Scientist: The target is a cystatin-type domain of rat kininogen-1: VDSPELGPVLKHAVEHFNNNTKHTHLFALGEVKSADRQVVAGMNYQIIYSIVQTNCSKEDFPSLHEDCVPLPSGDDGECKGNAFVDIHKTIAGFSDSCEFYPGD

The starting binder is this nanobody, numbered sequentially rather than by an antibody scheme: DVQLVESGGGLVQAGGSLRLSCAASGFTFGLSLLYWGRQAPGKGREWVSGIQIALDYKAYASSVKGRFTISRDNAKNTLYLQMNNLKPEDTALYYCAKKEIKGKRPYDYWGQGTQVTVSS

Where does it sit?

Colleague: Its CDR1 and CDR2 loops meet the target's strand around Gly30, and CDR2 also reaches the helix around Leu10. CDR2 and the framework cover the target's Leu64 to Pro70 loop, while CDR3 faces Glu31, Asp76 and Tyr101. These structures and all binding effects are computed rather than measured, so they may be mistaken.

Scientist: Do K58P and K104R make the binder stickier?

Colleague: No, about equally sticky, by prediction. CDR2 position 58 only grazes target Glu66 either way. In CDR3, Lys104 rests on target Tyr101, whereas arginine pairs with Glu78 but nears positive Lys33, perhaps an even trade.

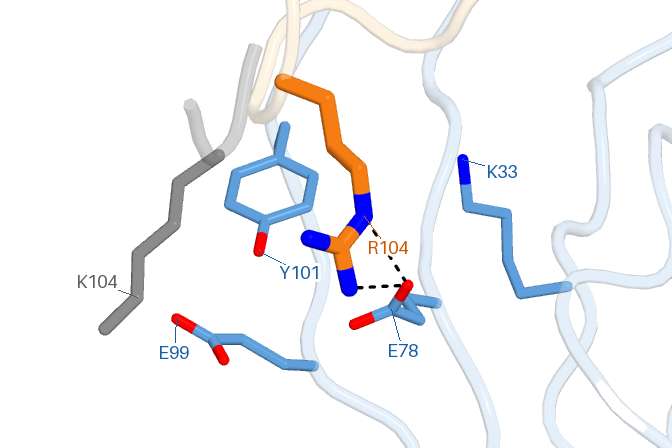
K104R near target Lys33, Glu78 and Tyr101, with the old side chain gray, the new orange and target residues blue. Each close-up shows one of several predicted models, with close polar atoms joined by dashes; some don't hold up in repeat predictions, and the text doesn't count them.

Scientist: Is G30S with Y57F an upgrade or a downgrade?

Colleague: A slight predicted upgrade, and it becomes the current lead. CDR1 position 30 makes no lasting contact. In CDR2, Phe57 lies against target Leu64 and His65, giving up tyrosine's hydrogen bonds to the backbone. The contacts don't explain the gain.

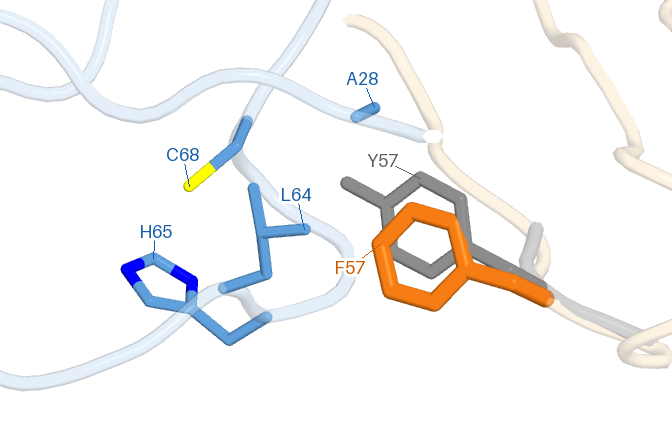
Y57F beside target Leu64, His65 and Cys68.

Scientist: Would T28P with K104R compromise the hold?

Colleague: Yes, slightly, in the prediction. CDR1 position 28 stays off the target, and Arg104 keeps the contacts lysine has in the current lead, a salt bridge to target Glu99 and packing against Tyr101. The cause is unclear.

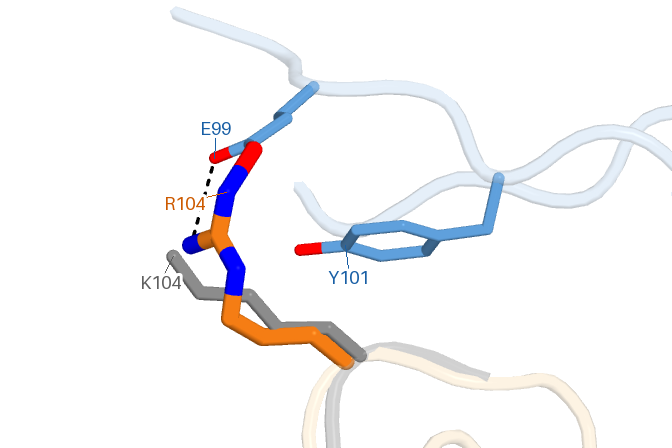
K104R beside target Glu99 and Tyr101.

Scientist: Is the design with Q52F and K104M a stronger binder?

Colleague: No, it's predicted to be far weaker. In CDR2, Gln52 hydrogen-bonds to the backbone of target Gly30, which a phenylalanine side chain cannot do. Binder Met104 also loses the salt bridge to target Glu99. Either loss could matter.

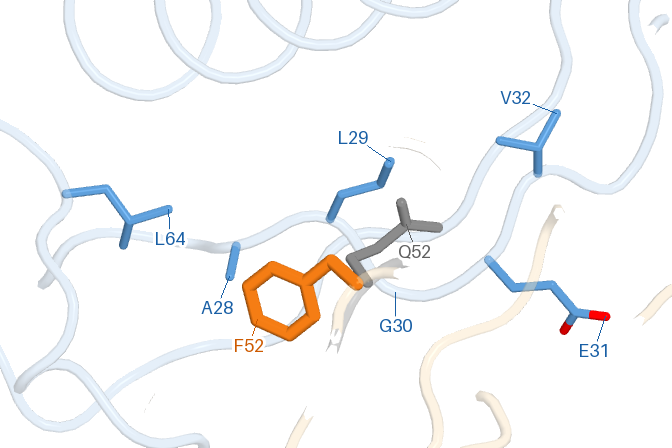
Q52F beside target Ala28, Leu29 and Gly30.

Scientist: Do L33S and K104Y make it stickier?

Colleague: No, less sticky, as modelled. In CDR1, Leu33 touches target Gly30 and Val52, but the small serine reaches only Gly30. Binder Tyr104 exchanges target Glu99 and Tyr101 for Pro102, so both nonpolar contact and a charge pair go.

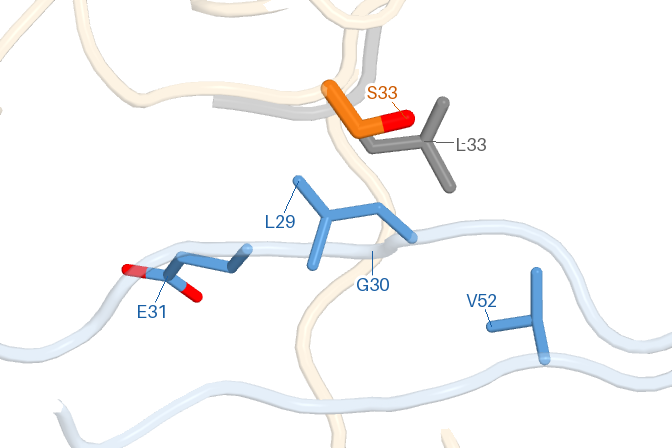
L33S beside target Gly30 and Val52.

Scientist: Upgrade or downgrade for K58N with K104I?

Colleague: A predicted downgrade. Binder position 58 still only brushes target Glu66, while Ile104 loses hold of target Glu99 and Tyr101. That suggests the missing lysine matters, though its effect isn't isolated.

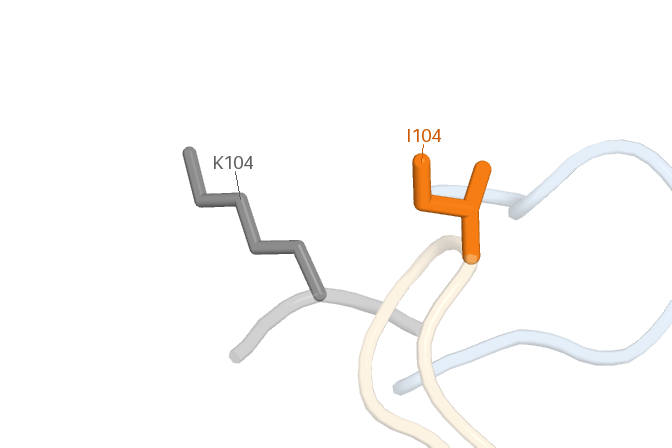
K104I, with the old binder laid onto the new pose.

Scientist: Would L55I with I101H loosen the grip?

Colleague: Yes, it's expected to. In CDR2, Ile55 keeps leucine's partners. In CDR3, His101 gains a hydrogen bond to target Asp76 but loses isoleucine's backbone bond with target Lys33, possibly a poor exchange.

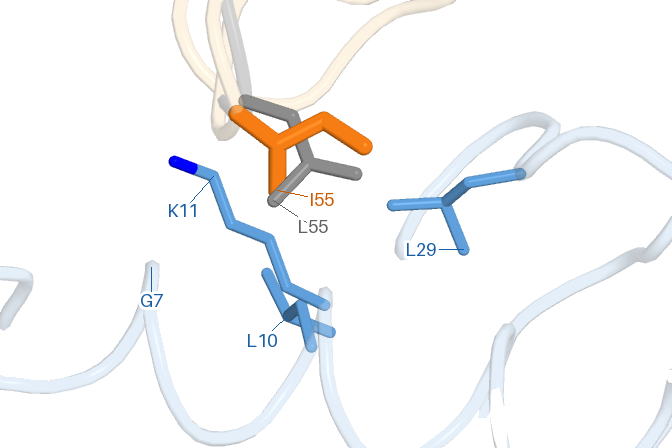
L55I among target Gly7, Leu10, Lys11 and Leu29.

Scientist: Do L55S and K104W give a stronger binder?

Colleague: No, a weaker one, by prediction. Binder Leu55 nestles between the target's helix and Leu29, and serine seems too short to fill that space. Binder Trp104 lies against target Tyr101 and Pro102 but forms no salt bridge.

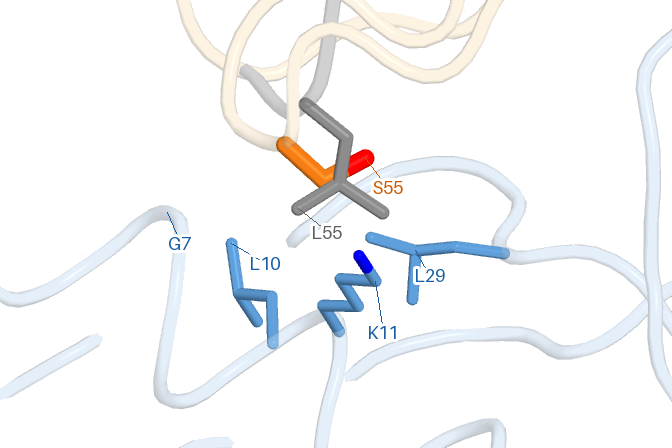
L55S among target Gly7, Leu10, Lys11 and Leu29.

Scientist: Is it stickier with L31F and A54H?

Colleague: No, predicted stickiness hardly changes. Phe31 in CDR1 adds target Leu6, and His54 in CDR2 reaches target Leu6 and Leu10. However, binder Leu55 loses target Leu10 and Lys11, which may cancel the gains.

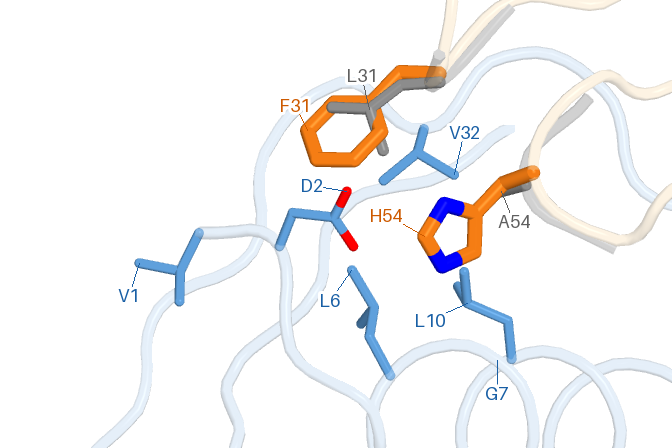
L31F and A54H near target Leu6, Leu10 and Val32.

Scientist: Is F57W with Y107I a step up or down?

Colleague: Neither, a sideways move as computed. Binder Trp57 keeps target Leu64 and swaps His65 for Ala28, so the larger ring apparently adds little. CDR3 position 107 has no stable contact before or after.

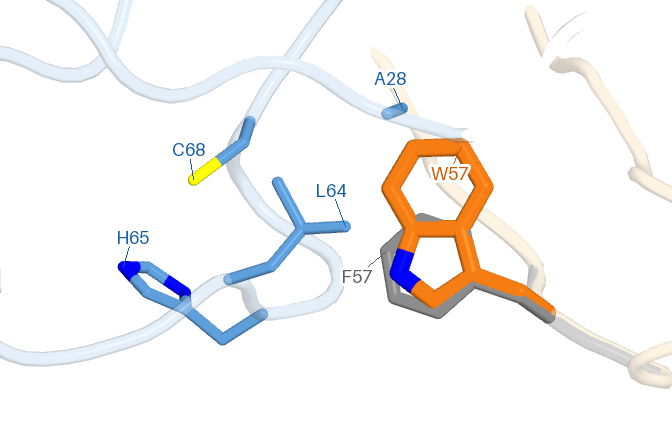
F57W beside target Ala28, Leu64 and His65.

Scientist: Would L31V with K104T compromise the hold?

Colleague: Yes, severely, according to the prediction. Binder Val31 retains the backbone hydrogen bond with target Val32. Binder Thr104 loses target Glu99 and scarcely reaches Tyr101, a plausible cost, though it doesn't explain so large a drop.

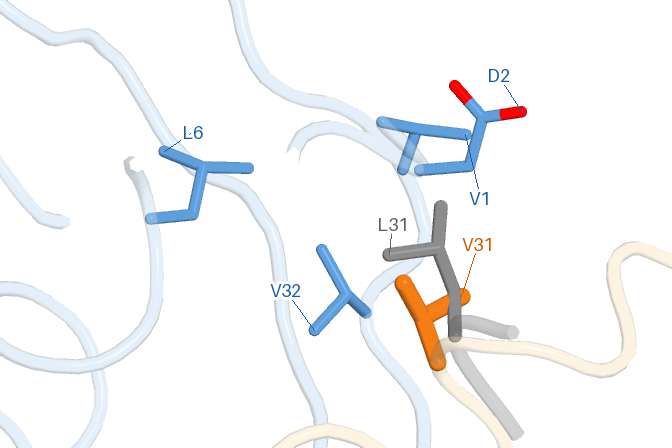
L31V beside target Val1 and Val32.

Scientist: Does I53V with F57R bind more strongly?

Colleague: Yes, it's predicted to, and it becomes the current lead. CDR2 position 53 has no persistent target contact. Binder Arg57 lies along target Ala28 and Leu64 and hydrogen-bonds to the backbone of His65 and Cys68. Arginine suits backbone carbonyls, but the original tyrosine bonds there too, so positive charge near this acidic loop, or Val53, may contribute.

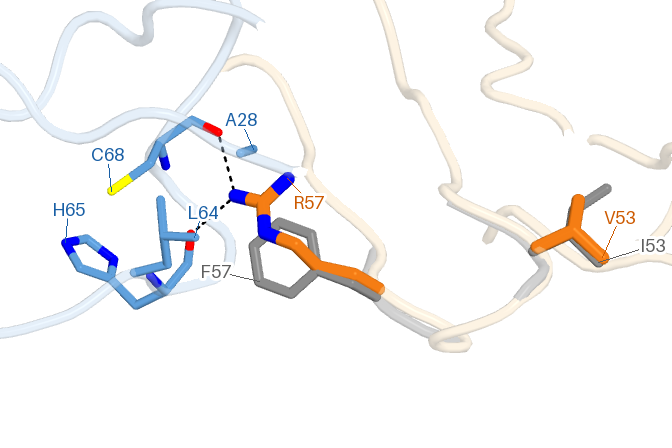
F57R and I53V, with target Ala28, Leu64, His65 and Cys68.

Scientist: Do A54L and R57F add stickiness?

Colleague: No, it's modelled as about equally sticky. Binder Leu54 covers target Leu6, Gly7 and Leu10, where alanine only skims Leu10. Binder Phe57 forfeits arginine's hydrogen bonds, so the replacements may offset each other.

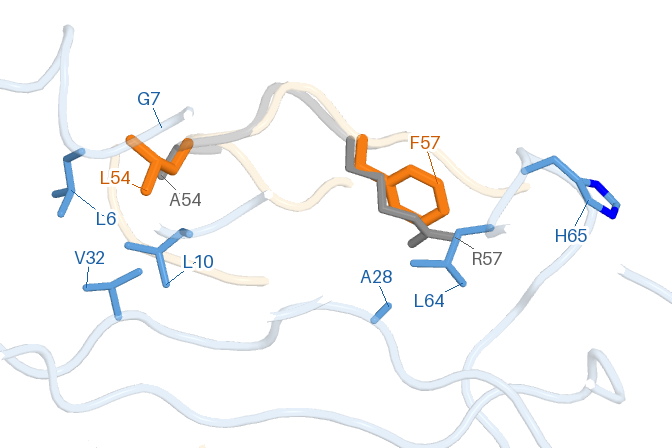
R57F and A54L, with target Leu6, Leu10, Leu64 and His65.

Scientist: Is R57F with K99Y an upgrade or a downgrade?

Colleague: Neither, by prediction. Arginine's hydrogen bonds go again. In CDR3, Tyr99 keeps lysine's contact with target Val52, adds Gly30, and turns the Asp76 salt bridge into a hydrogen bond.

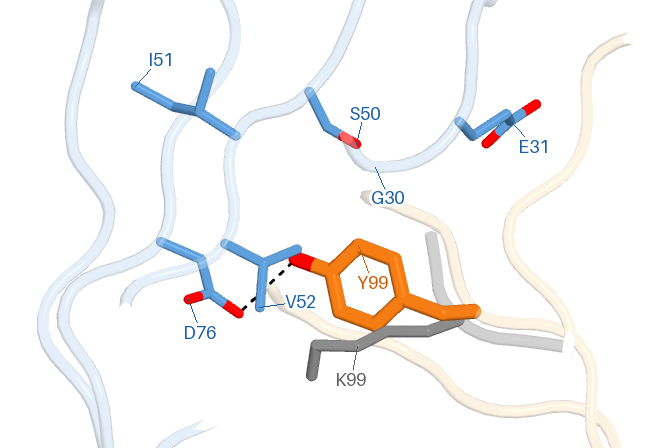
K99Y beside target Gly30, Val52 and Asp76.

Scientist: Would L33K with E100H weaken the hold?

Colleague: Yes, the predicted hold is far weaker. No reliable binding arrangement emerges, so the new contacts are unknown. Replacing Glu100 in CDR3 removes a like charge near target Glu31, but a charged lysine may be unwelcome where binder Leu33 sits against target Gly30.

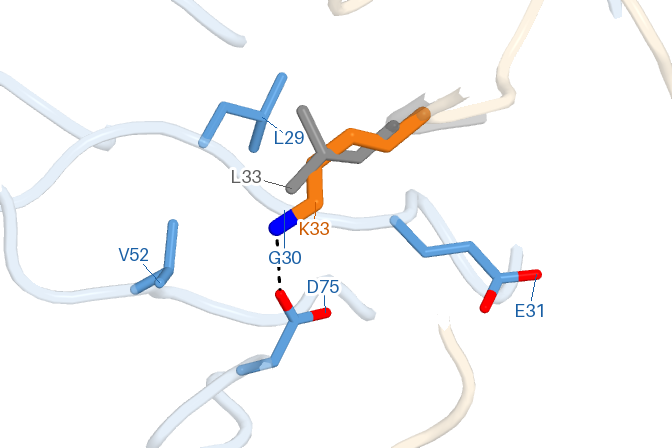
L33K near target Gly30, Glu31 and Val52.

Scientist: Is the design with A54L and K99Y stronger?

Colleague: Yes, stronger as predicted, and it becomes the current lead. Binder Leu54 covers target Leu6, Gly7 and Leu10, taking over the last from binder Leu55. Binder Tyr99 meets target Val52 and hydrogen-bonds to Asp76. Each replacement only breaks even alongside R57F, suggesting that losing arginine masks their benefit.

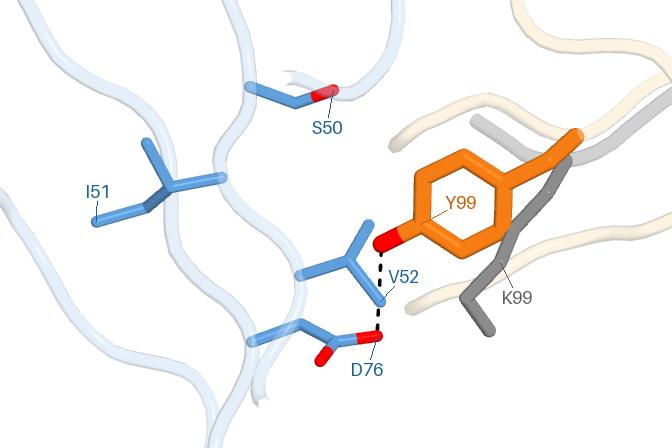
K99Y beside target Val52 and Asp76.

Scientist: Do L54Q and K104N make it stickier?

Colleague: No, far less sticky in the prediction, with a placement too uncertain to read contacts from. Polar glutamine presumably suits the target's helix leucines poorly, and asparagine cannot reproduce lysine's salt bridge with target Glu99.

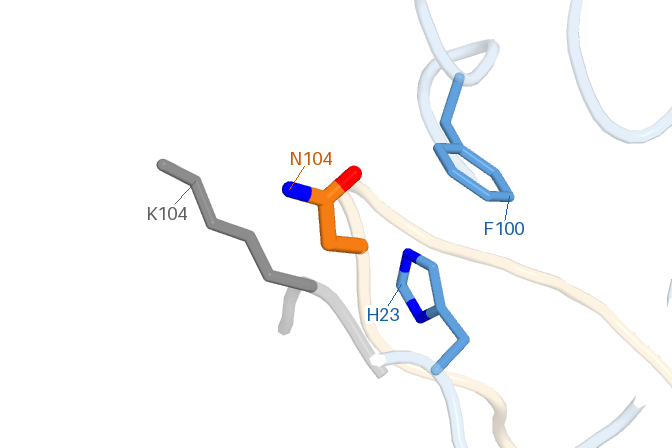
K104N near target His23 and Phe100, with the old binder laid onto the new pose.

Scientist: Which design comes out best overall?

Colleague: The one carrying G30S, I53V, A54L, Y57R and K99Y. It's predicted to bind far better than the start, with a confidently modelled interface: DVQLVESGGGLVQAGGSLRLSCAASGFTFSLSLLYWGRQAPGKGREWVSGIQVLLDRKAYASSVKGRFTISRDNAKNTLYLQMNNLKPEDTALYYCAKYEIKGKRPYDYWGQGTQVTVSS

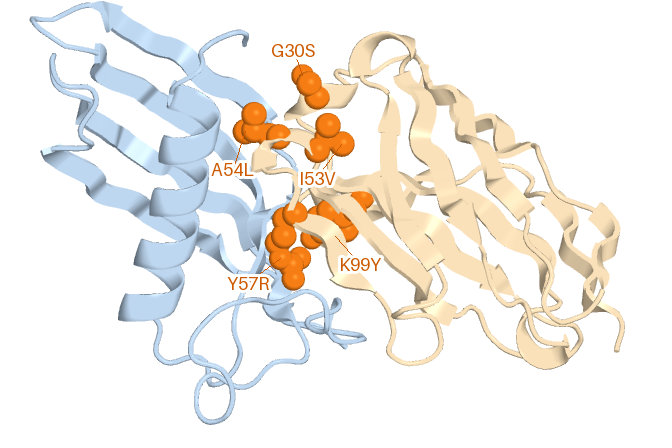
The final complex, with the target pale blue, the binder pale orange and side chains that differ from the start as orange spheres.

Scientist: So what does this target want from a binder?

Colleague: The predictions favor leucines at binder positions 54 and 55 against the target's helix, Arg57 bonding to the backbone of its acidic loop, and Tyr99 spanning its Val52 and Asp76. Along the target's strand, they favor keeping binder Gln52 as a hydrogen-bond partner and nonpolar residues at 31 and 33. Binder Trp47, Tyr60 and Lys65 on the target's loop, and binder Lys98 opposite target Glu31, also carry the interface, though none is varied.

Binder Lys104 seems best left positive, since every design with a neutral residue there fares worse. The predictions also discourage serine or lysine at binder position 33, phenylalanine at 52, glutamine at 54 and serine at 55. All the replacements come in pairs, so each preference remains an inference.